Side-chain changes in a minibinder against a YtkA-like protein

The binder covered one face of a helix in a YtkA-like protein from Bacillaceae. This surface ran from a tyrosine at one end, past a valine flanked by a lysine and a glutamate, to a leucine at the other end. All structures and binding effects described here were computed, and none was measured.

Target sequence: MFTVKIHEEGAGDLEAETFDVRYQANVVFKEKTLAYSNQTGRYEISLKEDSGEEILVTKVGLGW

Starting binder, 91 residues: SLSGLSAGERRRIIRNRLRAALRLLRQQLREAQRDLEEHLRDVRRRAREAGGGSEEIQERAEEAIRQARAIHREHVRSIESLIQAVLRALQ

A model of the two together, with the target as the first chain:
Amino acid sequence: MFTVKIHEEGAGDLEAETFDVRYQANVVFKEKTLAYSNQTGRYEISLKEDSGEEILVTKVGLGW
Amino acid sequence: SLSGLSAGERRRIIRNRLRAALRLLRQQLREAQRDLEEHLRDVRRRAREAGGGSEEIQERAEEAIRQARAIHREHVRSIESLIQAVLRALQ
Repeated sequence: MFTVKIHEEGAGDLEAETFDVRYQANVVFKEKTLAYSNQTGRYEISLKEDSGEEILVTKVGLGW
Repeated sequence: SLSGLSAGERRRIIRNRLRAALRLLRQQLREAQRDLEEHLRDVRRRAREAGGGSEEIQERAEEAIRQARAIHREHVRSIESLIQAVLRALQ
């Protein structure tokens, strides 16, 4: 299982969604990168596997 | 962030953000085929490491490949649709 999570600095976790297919999680990660890039906060978007391994992470948002 | 700006200043900022979004969308489109190929290589490698002679493992690998290709096609269509929307907004 693969989890895409959006965390806002100072506010906490905003969204988490879990997928069976890694490629679908990768697609959703990229879509959320776009969606949050123009939002006013400081966001960290991550893609993690159930093992706890962090596969992708990015910081987006106008607050950075 | 746009509060207190003139209409002209807001329009300029919005257009710059649209141009930045367009650049990111085009980058994601260029990467989509490469990302798929990397994923398919990983699926095939894991199937070999798990005992690649097993019919069950091969069937699961083939289904994973079909699913990834379907997701890829929808992802590309979505990116292309967004590119067209951004281009229309920039006209």

Two binder helices met this surface. From the first, L24 and L25 lay against target L34, and Q28 touched target K30 and L34 while hydrogen bonding to the K30 backbone. Binder E31 and D35 formed salt bridges with K30, and H39 rested on target Y23. From the second helix, I71 contacted target Y23, Q24 and V27, H72 touched and hydrogen bonded to Y23, and H75 covered V27. Each variant was made from, and compared with, the best design so far, termed the template.

(1) D42K with H75L scored below the template. Binder D42, on the first helix, had no steady target contact, whereas H75 had covered target V27. The variant could not be placed reliably on the target, and the effects of the two changes could not be separated.

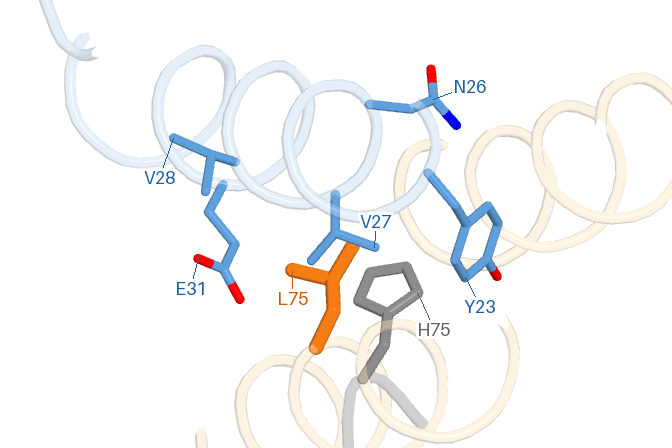
H75L overlaid on the template's pose near target Y23, V27 and E31, with the old side chain gray, the new one orange and target residues blue. Dashes in these pictures mark polar contacts in a single prediction; the description keeps to bonds found in a majority of the models.

(2) H75F scored about level with the template, which was retained. The phenylalanine kept the contact with target V27 and also reached target K30 and E31, while binder Q28 lost its hydrogen bond to the K30 backbone. A nonpolar ring appeared tolerable here, but its broader contact brought no net gain.

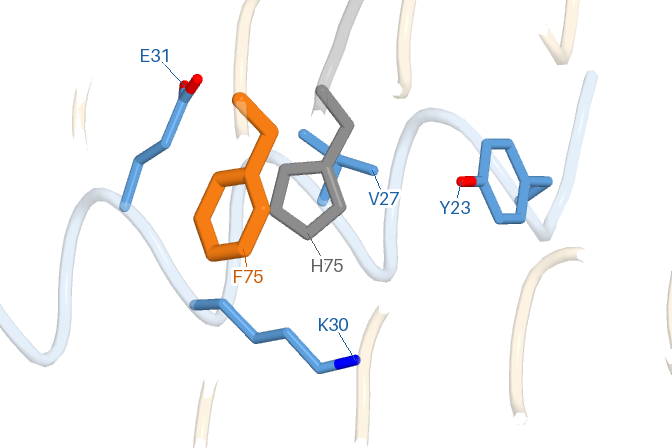
H75F beside target Y23, V27, K30 and E31.

(3) With H39M, the binder scored below the template. The histidine had rested on target Y23, and no dependable pose emerged with methionine. A flat ring may suit the tyrosine better than a flexible chain does.

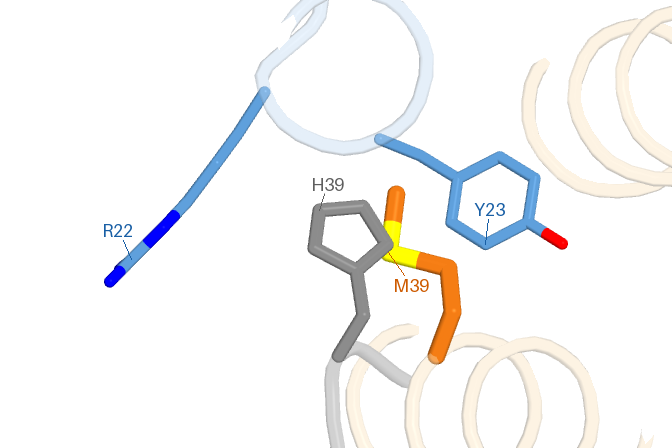
H39M near target R22 and Y23.

(4) D35I scored far below the template. Isoleucine removed the carboxylate that had paired with target K30, and the position of the binder became uncertain. The lysine probably favored a charged partner at this site.

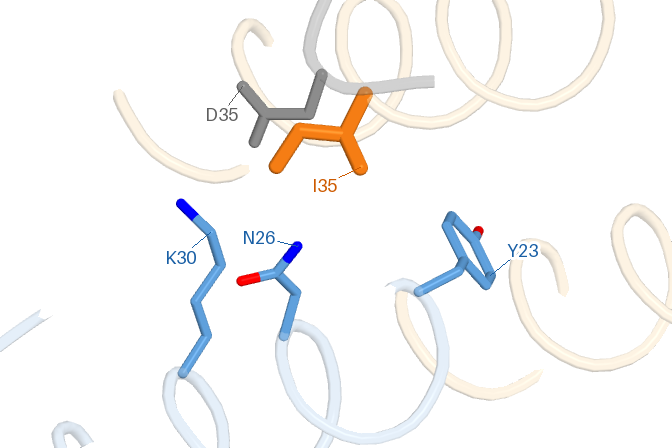
D35I with target Y23, N26 and K30.

(5) Together, Q28E and H39I scored below the template. Binder Q28 had engaged target K30 and L34, and H39 had touched target Y23, but the new contacts could not be assigned. The result was consistent with a preference for a ring at position 39, although Q28E might also have been responsible.

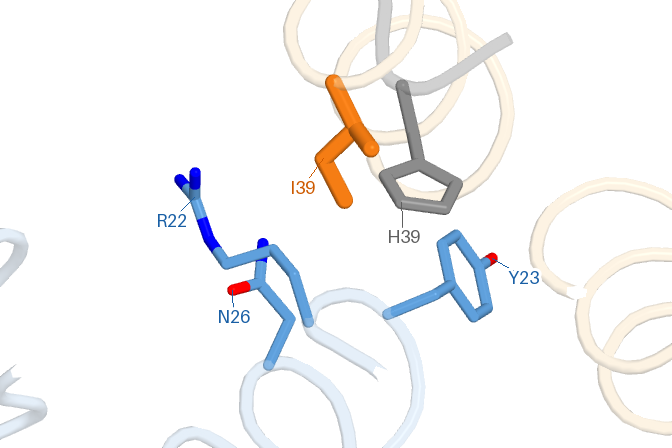
H39I beside target R22, Y23 and N26.

(6) The variant carrying D35S and Q67M scored far below the template and had no reliable pose. Binder Q67, on the second helix, had only grazed target V21, whereas D35 had paired with target K30. Given variant 4, loss of the charge seemed the likelier cause, since serine is polar but cannot form a salt bridge.

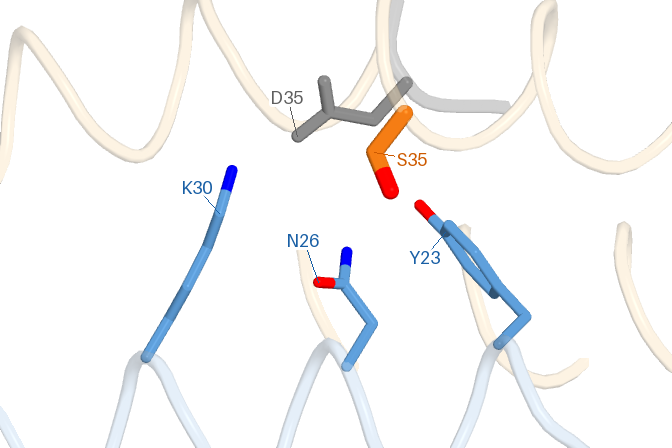
D35S overlaid on the template's pose near target Y23, N26 and K30.

(7) I71H scored far below the template. The isoleucine had nestled among target Y23, Q24 and V27, and the histidine variant gave no trustworthy arrangement. A polar ring was presumably a poor substitute for a branched hydrocarbon on this largely nonpolar patch.

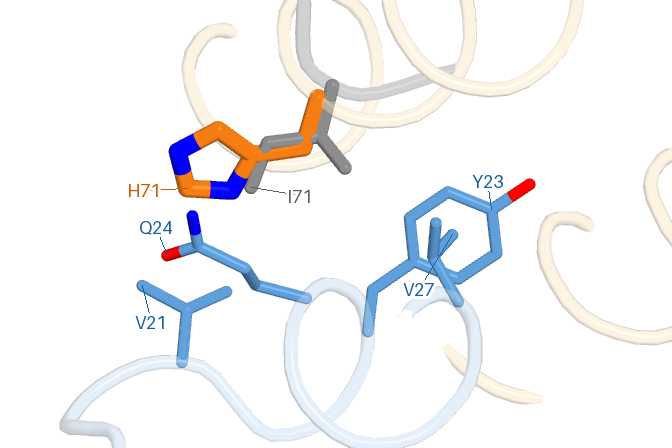
I71H superimposed on the template's pose among target V21, Y23, Q24 and V27.

(8) I71P scored far below the template, again without a dependable pose. Proline offers less side chain to fill the space between target Y23, Q24 and V27. Lacking a backbone amide hydrogen, it may also have disturbed the binder's second helix.

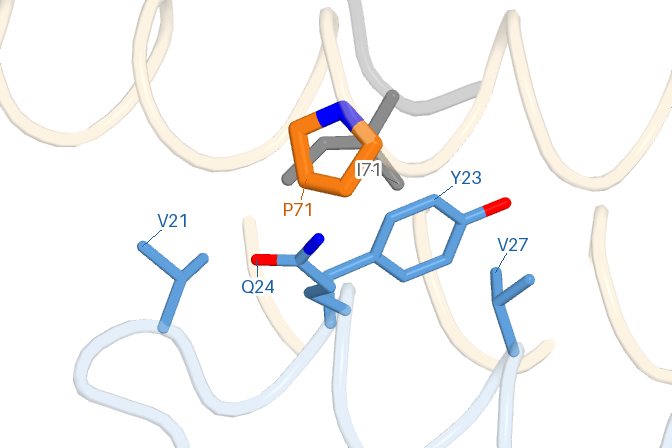
I71P superimposed on the template's pose among target V21, Y23, Q24 and V27.

(9) R17N scored about the same as the template and was not carried forward. At this first-helix position, both side chains merely brushed target N38 and L62, which suggested a peripheral role. Elsewhere, binder H75 gained contact and a hydrogen bond with target E31, and binder Q28 lost its bond to the target K30 backbone.

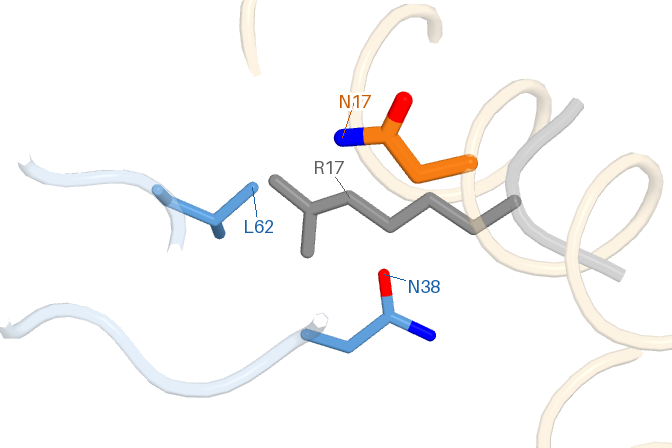
R17N near target N38 and L62.

(10) L24Y scored far above the template and replaced it. Tyrosine lay against target L34, as leucine had. Binder H75 gained contact and a hydrogen bond with target E31, and binder Q28 lost its backbone bond, but the same shifts had brought no benefit in variant 9. The broader ring may have fitted L34 better, although the contacts did not explain so large a gain.

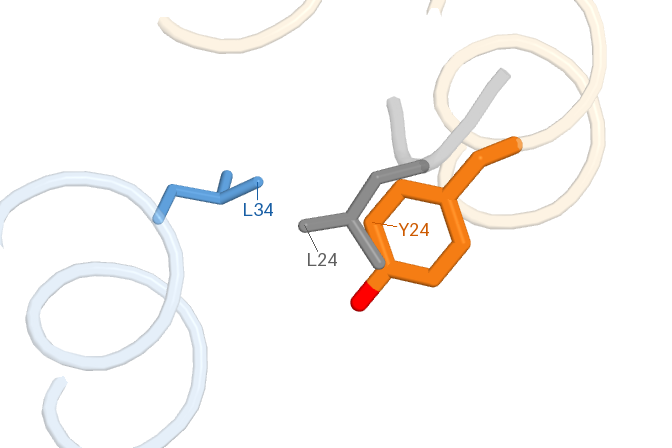
L24Y beside target L34.

(11) L36F scored above the template and was carried forward with L24Y. On the first helix, leucine had scarcely reached target Y23, whereas phenylalanine settled against it. The larger aromatic side chain probably closed a gap beside the tyrosine.

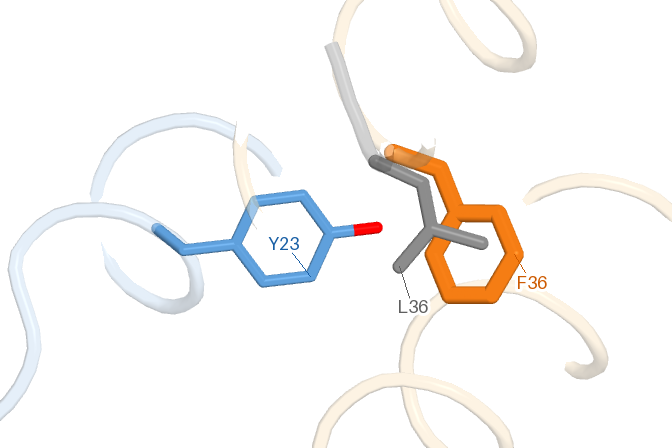
L36F beside target Y23.

(12) With H75Y, the binder scored far below the template. Histidine had touched target V27 and E31 and hydrogen bonded to the latter. Tyrosine touched both and also target K30, but it made no such bond, and binder E31 lost its salt bridge to K30. Phenylalanine had been tolerated on the starting template, so the penalty may have reflected the added hydroxyl or the altered surroundings more than the ring itself.

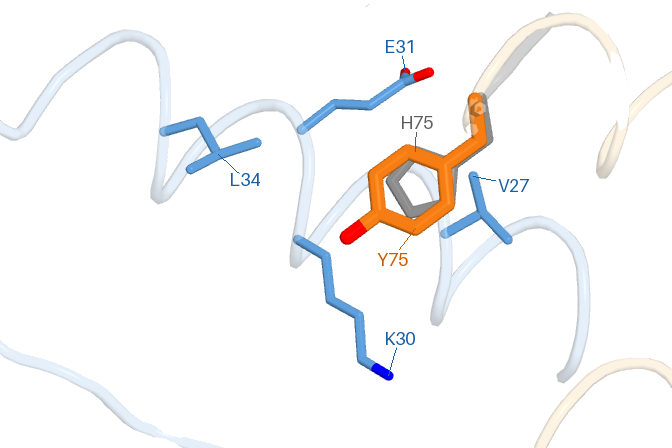
H75Y with target V27, K30, E31 and L34.

(13) E31T combined with H75G scored far below the template, and the complex could not be modelled with confidence. The first change removed a binder carboxylate that had paired with target K30. The second removed the side chain that had met target V27 and E31, leaving a glycine, which tends to destabilize helices. Either could have contributed.

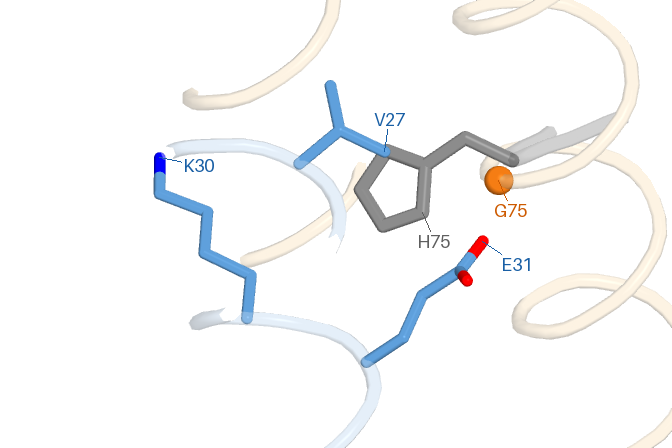
H75G overlaid on the template's pose near target V27, K30 and E31.

(14) S78I and L82H, both on the second helix, together scored above the template and were kept. Serine had hardly reached target E31, whereas isoleucine lay against it, perhaps along the glutamate's methylene groups. Histidine preserved the leucine's contact with target L34, and binder L25 regained the L34 contact seen in the starting design. The added packing at position 78 was a plausible cause, but neither change was tested alone.

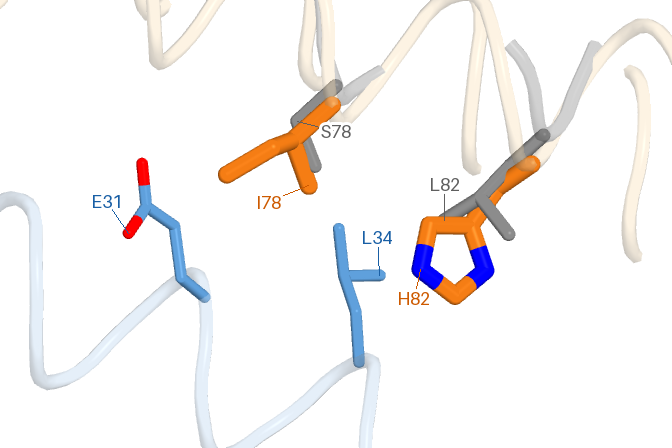
S78I and L82H beside target E31 and L34.

(15) D35A with I78A scored far below the template. Binder position 35 lost its salt bridge to target K30 and only grazed target Y23, while position 78 retained little contact with target E31. This agreed with the earlier D35 variants, although the share due to each truncation was unknown.

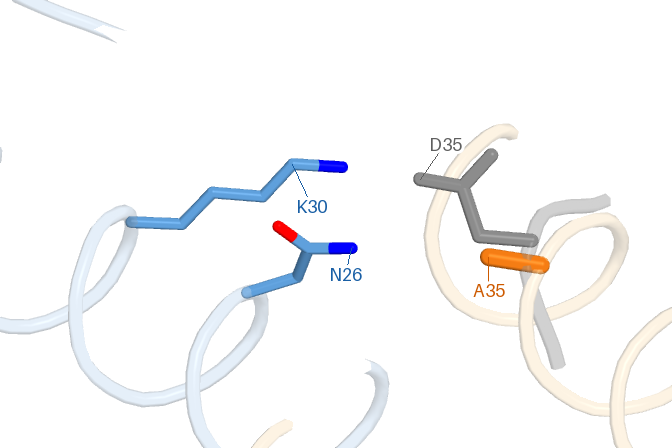
D35A near target N26 and K30.

(16) H72V scored far below the template. In this template H72 made only marginal contact with target Y23, as did valine, so the contacts did not account for the drop. The weak helix preference of a β-branched residue was one possible cause.

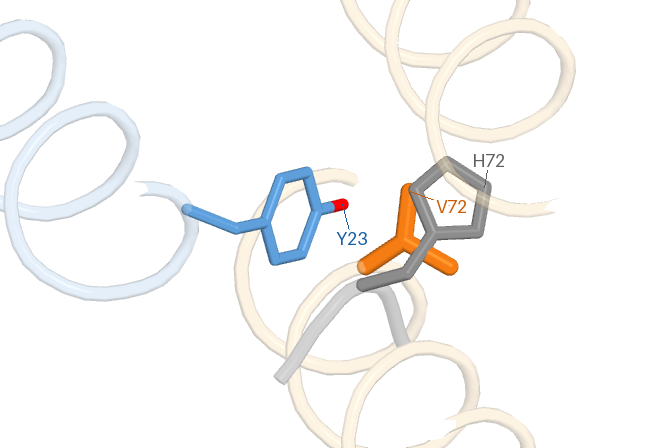
H72V beside target Y23.

(17) The pair I71V and H75R scored far below the template. Valine kept the isoleucine's contacts with target Y23, Q24 and V27. Arginine still touched V27, but it lost the histidine's contact and hydrogen bond with target E31 and brought a positive charge close to target K30. Binder F36 also lost its contact with Y23. Charge repulsion and looser packing may both have played a part.

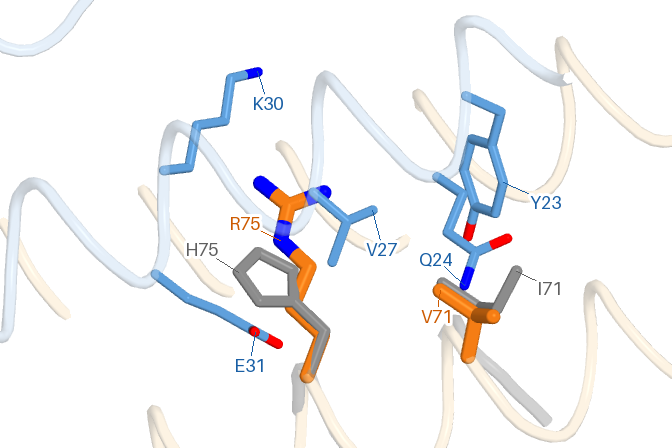
I71V and H75R among target Y23, Q24, V27, K30 and E31.

The best design was variant 14, which carried L24Y, L36F, S78I and L82H. It scored far above the starting binder, and its interface was predicted with confidence.

Final binder: SLSGLSAGERRRIIRNRLRAALRYLRQQLREAQRDFEEHLRDVRRRAREAGGGSEEIQERAEEAIRQARAIHREHVRIIESHIQAVLRALQ

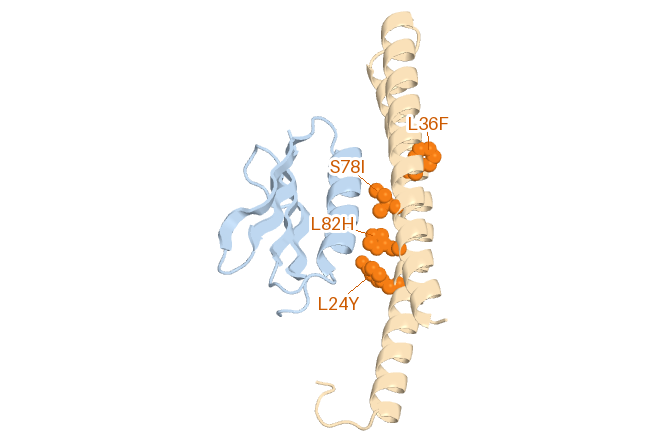
The whole final complex, with the target pale blue, the binder pale orange and the side chains that differ from the start as orange spheres.

Overall, the predictions favored packing at both ends of the target's helical face, with matched polar groups between them. Around target Y23, they favored rings at binder positions 36 and 39, as phenylalanine and histidine, and an isoleucine at 71 that also reached target Q24 and V27. Histidine was preferred to valine at 72 despite its slight contact. In the middle, they favored aspartate at binder position 35 opposite target K30, and histidine at 75 against target V27 and E31. Toward target L34, binder L25 and the jointly introduced I78 and H82 completed the interface. Tyrosine at binder position 24 gave the largest predicted gain, although it was not among the main contacts of the final model.

The predictions disfavored uncharged residues at binder position 35, histidine or proline at 71, methionine at 39 and tyrosine at 75. Leucine, glycine and arginine at 75 appeared only in double variants, all of which scored below their templates, and the arginine case suggested keeping positive charge away from target K30.